Side-chain replacements in a nanobody against ComFB

The target is the bacterial competence protein ComFB, or possibly one domain of it. The site is a mostly helical surface where hydrophobic side chains lie among charged ones. All structures and binding outcomes described here are computational predictions, and none comes from an assay.

Target sequence: MELYNYMEEVVYRYVDEVLKKFDNEVCKCEKCRLDIIALALNNLPPRYTVTEKGKLFTKVKEMESQYGVDIIREITKAIEVVSKKPRHDC

Starting nanobody (VHH) sequence: QVQLQESGGGLVQAGGSLRLSCTTSGFTEHIILVSWFRQAPGEEREFVGRIVRLTSSTRYADSVKGRFTISRDNAKNTFYLQMNSLKTEDTAVYYCAADVHGYDGDYWGQGTQVTVSS

Predicted complex (target, then binder):
């Protein structure tokens, strides 16, 4: 039994797909990717739960079903913010 | 599923203007981007521009910058391509396409013909 924030897990799974939709318009380096994740998470409610490590993916899928559109919205907004003002040379 | 239908194409004189519409339906909340492409006979499809659905942020091909504007209906799932200062080389079939979360391909409309006469 461990404590997880499922919002982190879902955002990590979605960010690369959403970035791919922007093709070469935006920087996809690890720093920009992490800045996007952080900004999106800071604008999403945390979803803490206690579960077994082996059941984590089942919980992530449930979260995707409930909050997928909201998560995509915040990731997209974060991409646009970070791409206009990257915290490093891209 | 997401469905797209273009409308508003037609014949216009060079220097004129035309507005195309792309009406979207289905699971439209999953649309991330809407893009406009065009294809002249015997040519490959050419990117024209795109709009981010949620933020209305736009990007344009260099060949149309300053002449074409993409916008979204405030309340609806309709996207517009305003084409000003039209040139004969703008003659093409214009397509809208949607990039949708959870789908690795694109959804495409059937196209609308734009013909610019000299």
């Amino acid at each position: 039994m461990e404590l997880y924030n499922y919002m982190e897990e879902v955002v990590y799974r979605y960010v690369d797909e959403v970035l791919k939709k922007f093709d070469n318009e935006v920087c996809k380096c690890e720093k920009c990717r992490l800045d996007i994740i952080a900004l999106a998470l800071n604008n999403l409610p945390p979803r803490y739960t206690v579960t077994e490590k082996g059941k984590l993916f089942t919980k992530v899928k449930e979260m995707e079903s409930q909050y997928g559109v909201d998560i995509i919205r915040e990731i997209t907004k974060a991409i646009e913010v970070v791409s206009k003002k990257p915290r490093h040379d891209c | 599923q997401v469905q797209l239908q273009e409308s508003g194409g037609g014949l216009v004189q060079a220097g004129g203007s035309l507005r195309l519409s792309c009406t979207t339906s289905g699971f439209t909340e999953h649309i991330i981007l809407v893009s406009w492409f065009r294809q002249a006979p015997g040519e490959e499809r050419e990117f024209v521009g795109r709009i981010v659905r949620l933020t209305s942020s736009t990007r344009y091909a260099d060949s149309v910058k300053g002449r074409f504007t993409i916008s979204r209906d405030n309340a609806k799932n309709t996207f517009y391509l305003q084409m000003n200062s039209l040139k004969t080389e703008d003659t093409a079939v214009y397509y809208c396409a949607a990039d949708v979360h959870g789908y690795d391909g694109d959804y495409w409309g059937q196209g609308t013909q734009v013909t610019v006469s000299s």

Residues are numbered sequentially along each chain, without an antibody numbering scheme. On the target, one helical stretch contributes Tyr14, Glu17, Val18, Lys20, Lys21 and Phe22, a loop contributes Asp23 and Glu25, and another helical stretch contributes Val69, Ile72, Arg73, Thr76, Lys77 and Glu80. The nanobody meets this site with its three binding loops, CDR1, CDR2 and CDR3. Each candidate is made from, and compared with, the best design so far, called the reference.

What does Val52Lys/Asp104Tyr, in CDR2 and CDR3, do to the starting design? Predicted affinity decreases sharply, and the start remains the reference. Val52 rests against the target's Phe22 and Glu80, while Asp104 forms a salt bridge with its Lys20. The candidate cannot be placed reliably, so its contacts are unknown. Burying a charge and losing a salt bridge are both plausible costs, but their effects cannot be separated.

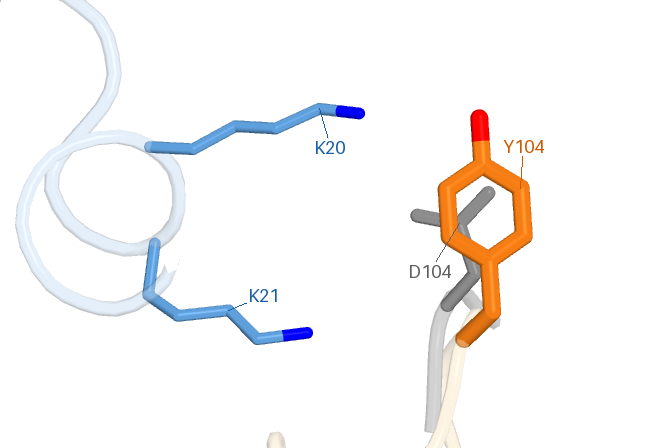
Asp104Tyr laid onto the reference pose near target Lys20 and Lys21, with the old side chain gray, the new one orange and target residues blue. Throughout, dashed lines are the polar contacts of just the one model drawn; a bond that most other predictions lack is treated as absent in the text.

How does His101Phe in CDR3 fare? It is predicted to bind more tightly and becomes the reference. Histidine lies against the target's Tyr14, Glu17 and Ile72 and makes a hydrogen bond to Glu17. Phenylalanine gives up that bond but keeps all three neighbors and adds Val18. Fuller hydrophobic packing apparently outweighs the lost bond, along with two side effects: binder Leu33 loses its packing against target Lys21, and binder Asp104 now sits near the similarly charged Glu17.

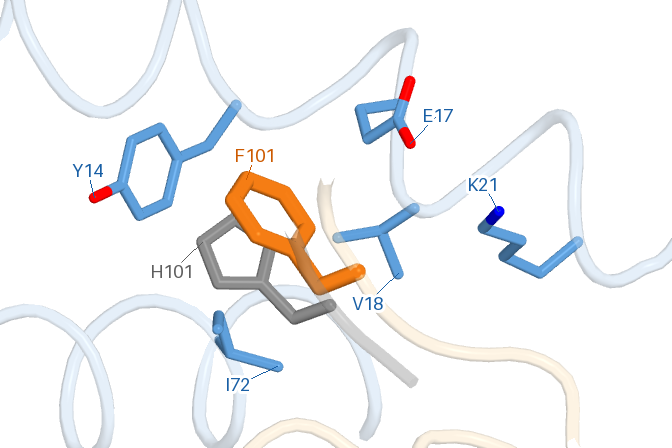
His101Phe with target Tyr14, Glu17, Val18, Lys21 and Ile72.

What follows when Leu54Glu puts a charge into CDR2? Predicted affinity increases, and the replacement is carried forward. Leucine contacts the target's Ile72 and Arg73, whereas glutamate lies along Arg73 and Lys77, whose positive charges probably suit an acidic partner. Nearby, binder Ser57 gains a hydrogen bond to target Glu80.

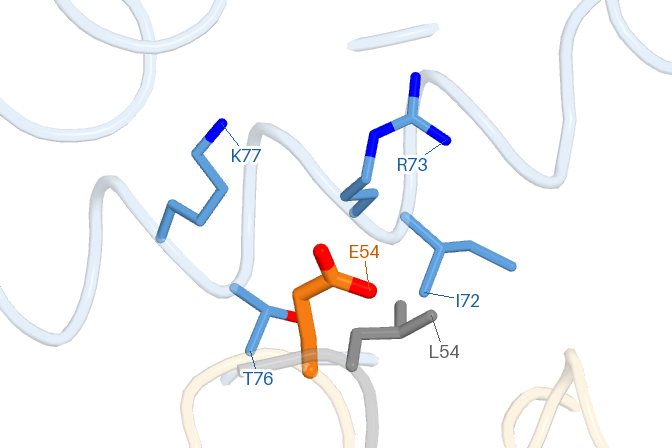
Leu54Glu with target Ile72, Arg73, Thr76 and Lys77.

Does removing a hydroxyl from CDR3 with Tyr103Phe matter? The replacement is predicted to be neutral and is not kept. Both residues form a hydrogen bond to target Lys21 through the backbone, which may be why the hydroxyl is dispensable.

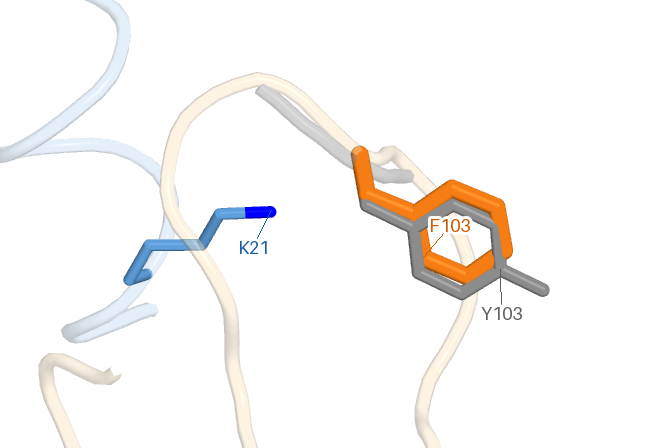
Tyr103Phe with target Lys21.

What about Val52Met/Tyr103Asp, spanning CDR2 and CDR3? The pair is predicted to be strongly deleterious, so the reference stands. There, Val52 touches target Phe22 and the backbone of Tyr103 bonds to target Lys21, but the candidate yields no trustworthy arrangement for comparison. Methionine may crowd the interface, or aspartate may unsettle CDR3.

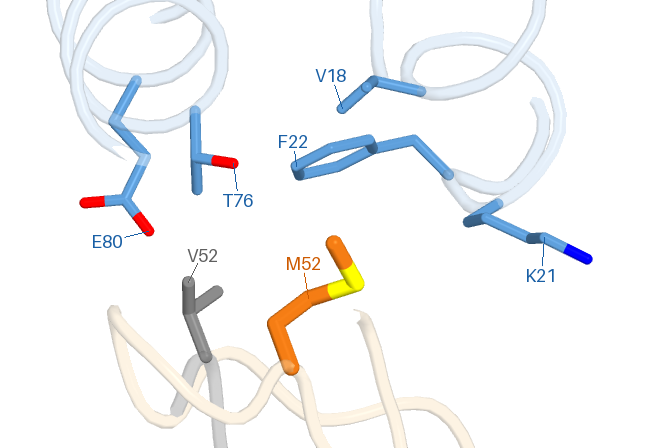
Val52Met with target Val18, Lys21, Phe22, Thr76 and Glu80.

How does Glu54His in CDR2 compare with the reference? It is predicted to bind more weakly, and glutamate stays. Histidine retains the contact with target Arg73 but loses the one with Lys77. Like leucine, a mostly uncharged histidine offers little to complement this basic patch, which could explain why both rank below glutamate.

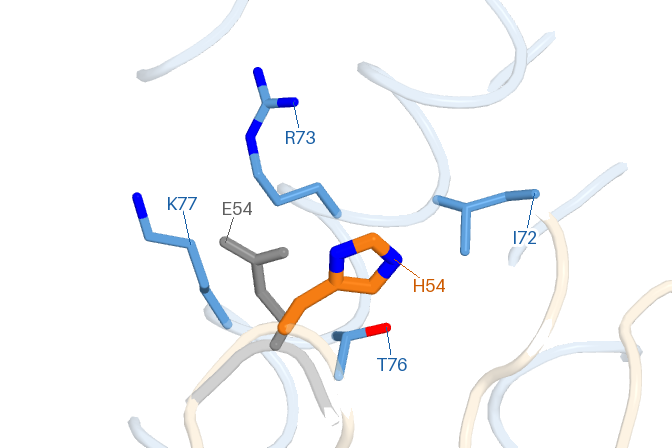
Glu54His with target Ile72, Arg73, Thr76 and Lys77.

What is the effect of Arg59His, further along CDR2? The result is a predicted loss, so arginine is retained. Arginine lies against Glu25 in the target's loop and forms a salt bridge with it, while histidine only grazes that residue. It probably lacks both the reach and the charge for this pairing.

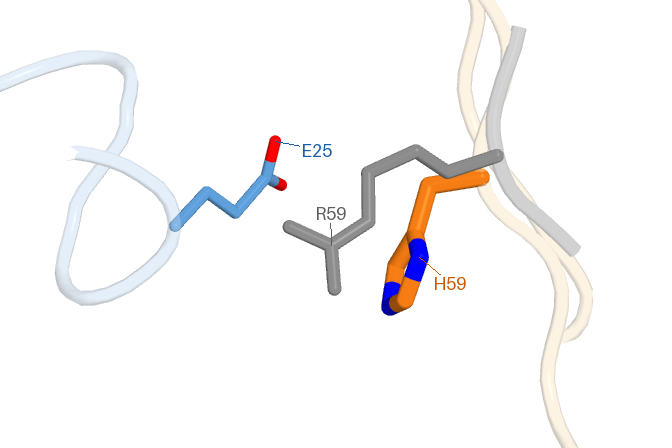
Arg59His with target Glu25.

How does the complex respond to Ser57Tyr/Asp104Glu, in CDR2 and CDR3? The pair is predicted to destabilize it greatly and is set aside. In the reference, Ser57 makes a hydrogen bond to target Glu80, and Asp104 pairs with target Lys20 while sitting close to Glu17. The candidate's placement is too uncertain to read contacts from. Tyrosine may be too bulky, or the longer acid may be poorly positioned, but neither is tested alone.

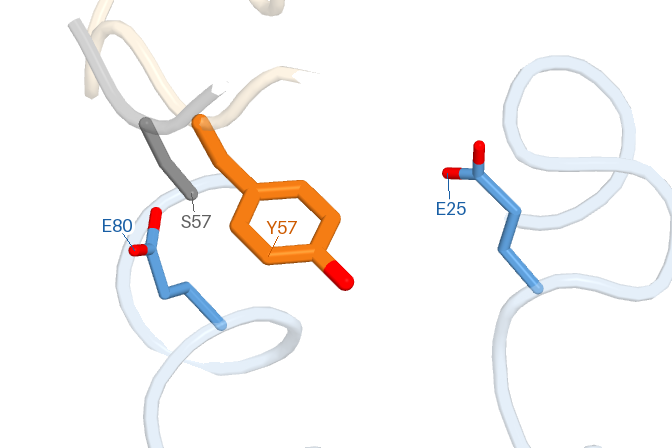
Ser57Tyr with target Glu25 and Glu80.

What happens with Ile32Trp in CDR1? Predicted affinity decreases steeply, and isoleucine stays. Ile32 nestles among the target's Val18, Lys21, Phe22 and Ile72. Tryptophan trades Phe22 for Thr76, and the nanobody shifts on the target. Some contacts appear, including a salt bridge from binder Asp99 to Lys21, but binder Glu54 leaves target Lys77 and binder Val100 loses its backbone hydrogen bond to Lys21. The large ring seems to fit only by displacing the rest of the interface.

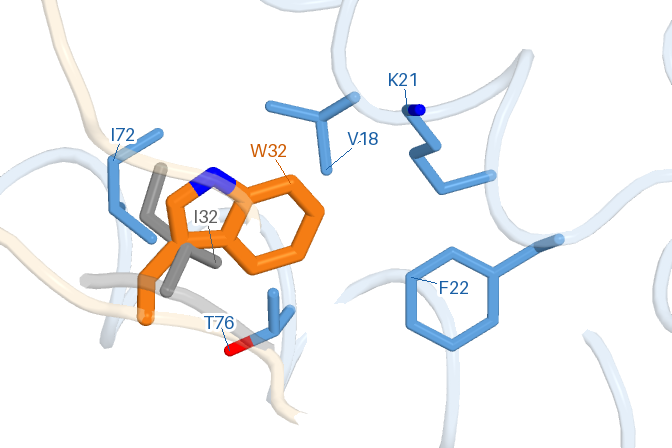
Ile32Trp, with the old binder laid onto the new pose, beside target Val18, Lys21, Phe22, Ile72 and Thr76.

And His30Tyr, in the same loop? This replacement is predicted to stabilize the complex and joins the reference. Histidine rests on the target's Ile72, while tyrosine covers both Ile72 and Val69. The larger ring probably helps by burying more of this hydrophobic surface.

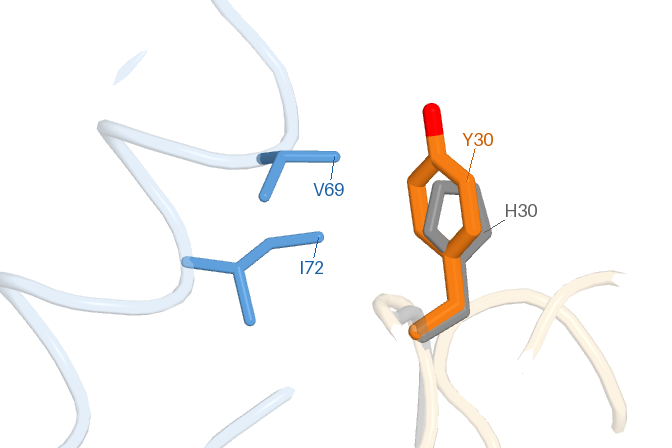
His30Tyr with target Val69 and Ile72.

What does an aromatic ring do in CDR3 with Val100Tyr? The candidate is predicted to bind more weakly and is dropped. Valine and tyrosine make the same backbone hydrogen bond to target Lys21, so the contacts do not explain the difference.

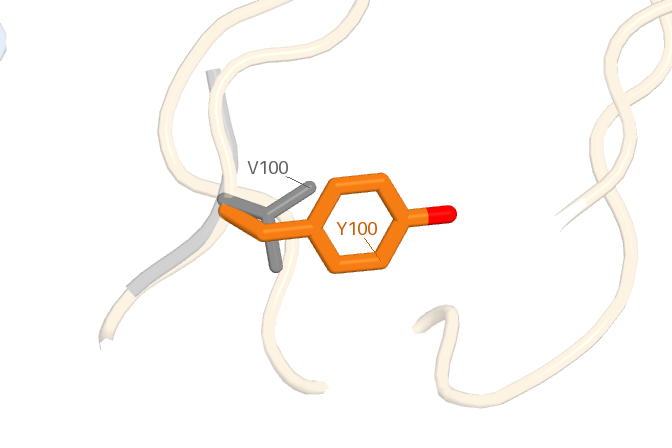
Val100Tyr, with no target residue close enough to be drawn.

Where does Asp99Ala/Asp106Tyr, which removes two acids from CDR3, rank? It brings a predicted gain, and both replacements are carried forward. Alanine lies against target Lys21 as aspartate does, and Tyr106 brushes target Asp23 where Asp106 has no consistent partner. Elsewhere, binder Asp104 is no longer close to target Glu17, and binder Leu33 loses its contact with target Phe22. Reduced charge repulsion may contribute, but neither replacement can be credited individually.

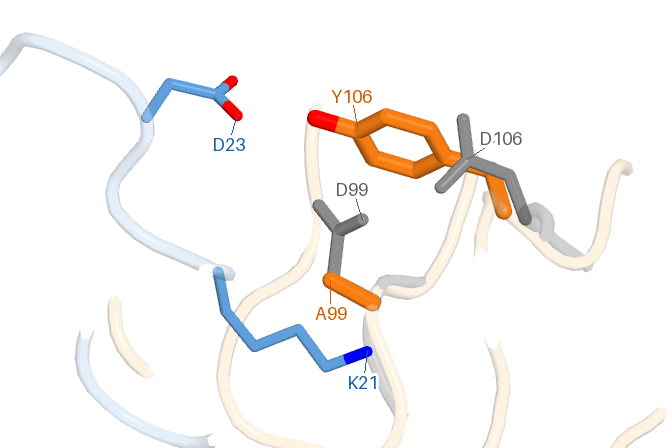
Asp99Ala/Asp106Tyr with target Lys21 and Asp23.

What comes of Leu33Ala/Val52Met, which shortens a CDR1 side chain and lengthens one in CDR2? The predicted loss is large, and the reference is unchanged. Leu33 only skims target Lys21, and alanine makes no lasting contact. Val52 meets target Phe22 and Glu80, whereas methionine keeps only Phe22. Binder Ile32, Glu54 and Ser57 also lose their respective contacts with target Phe22, Lys77 and Glu80, suggesting a disturbance that spreads beyond the replaced residues.

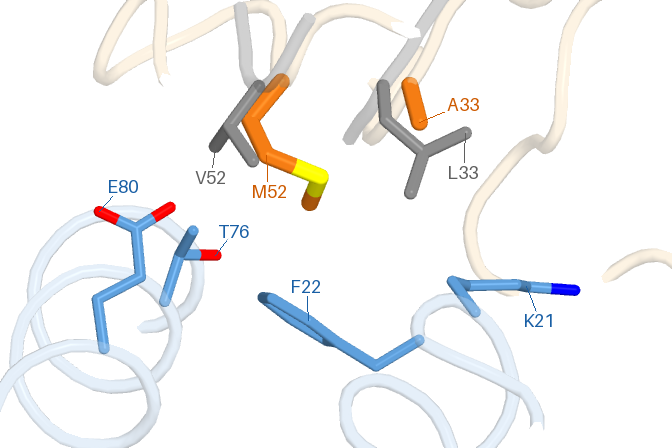
Leu33Ala/Val52Met with target Lys21, Phe22, Thr76 and Glu80.

How does Phe101Asp in CDR3 affect binding? It is predicted to be highly deleterious, so phenylalanine remains. Of the ring's packing against target Tyr14, Glu17, Val18 and Ile72, aspartate preserves only that with Ile72, and it puts a negative charge beside Glu17. Lost packing and repulsion probably act together, consistent with the preference for phenylalanine over histidine here.

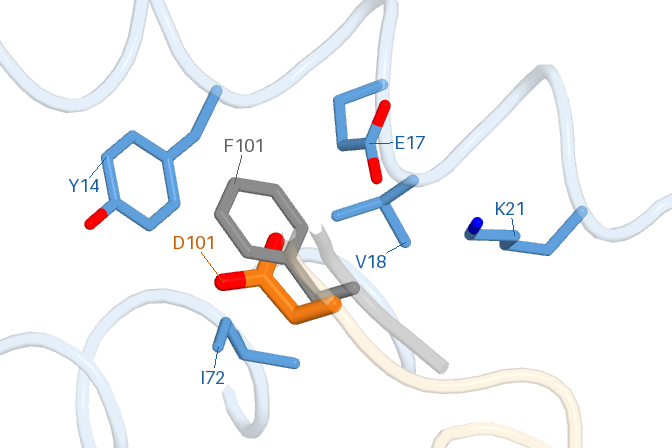
Phe101Asp with target Tyr14, Glu17, Val18, Lys21 and Ile72.

What if side chains grow in both CDR1 and CDR2, as in Leu33Trp/Val52Met? This candidate is predicted to bind much more weakly and is not kept. Tryptophan gains packing against target Lys21 and Phe22, yet methionine again holds Phe22 without Glu80, and binder Ile32, Glu54 and Ser57 lose the same contacts as with Leu33Ala/Val52Met. Matching losses with a small and a large residue at position 33 point toward methionine as the cause, although it is never tested alone.

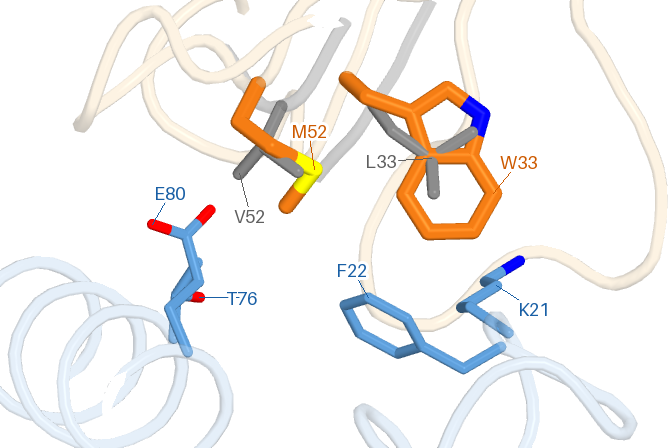
Leu33Trp/Val52Met with target Lys21, Phe22, Thr76 and Glu80.

What does adding a side chain to CDR3 with Gly102Asn do? Predicted affinity is about the same, and glycine is retained. The backbone hydrogen bond to target Glu17 survives, which may explain the tolerance. Binder Asp104 again sits near Glu17, with no evident net cost.

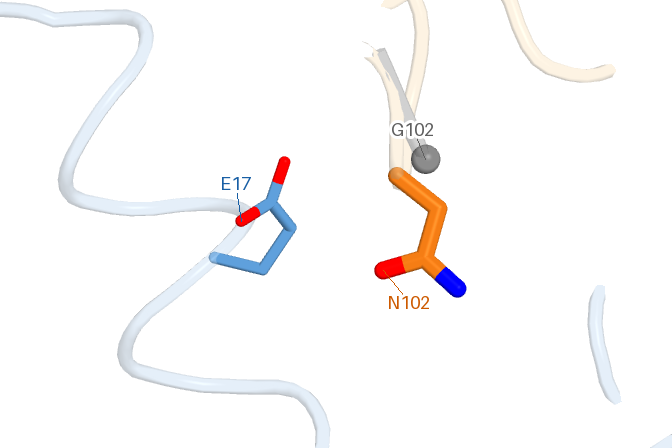
Gly102Asn with target Glu17.

The best design overall is His30Tyr/Leu54Glu/Asp99Ala/His101Phe/Asp106Tyr. It is predicted to bind far more tightly than the start, and its interface is modelled with confidence.

Final sequence: QVQLQESGGGLVQAGGSLRLSCTTSGFTEYIILVSWFRQAPGEEREFVGRIVRETSSTRYADSVKGRFTISRDNAKNTFYLQMNSLKTEDTAVYYCAAAVFGYDGYYWGQGTQVTVSS

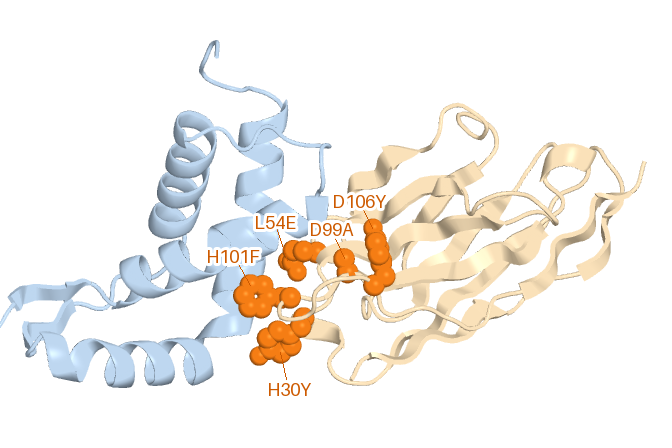
The final complex, with the target pale blue, the binder pale orange and side chains that differ from the start as orange spheres.

Against this target, the predictions favor hydrophobic side chains of well-matched size at the center of the interface. On the binder, Phe101 covers the target's Tyr14, Val18 and Ile72, Tyr30 covers Val69 and Ile72, and the compact, branched Ile32 and Val52 both meet Phe22.

Around that center, they favor complementary charges and hydrogen bonds. In the final model, binder Glu54 forms a salt bridge with target Arg73 and lies along Lys77, binder Arg50 and Arg59 meet target Glu25, and binder Asp104 pairs with target Lys20. The binder's small hydroxyl-bearing Thr55 and Ser57 bond to target Glu80. CDR3 engages the target's Glu17 and Lys21 through its backbone at positions 100, 102 and 103, and Ala99 with Tyr106 is preferred to two aspartates.

The predictions argue against an acid at binder position 101, tryptophan at 32, tyrosine at 100 and histidine at 54 or 59. Longer side chains at 52, a bulky one at 57 and changes to Asp104 also look risky, though that evidence comes only from paired replacements.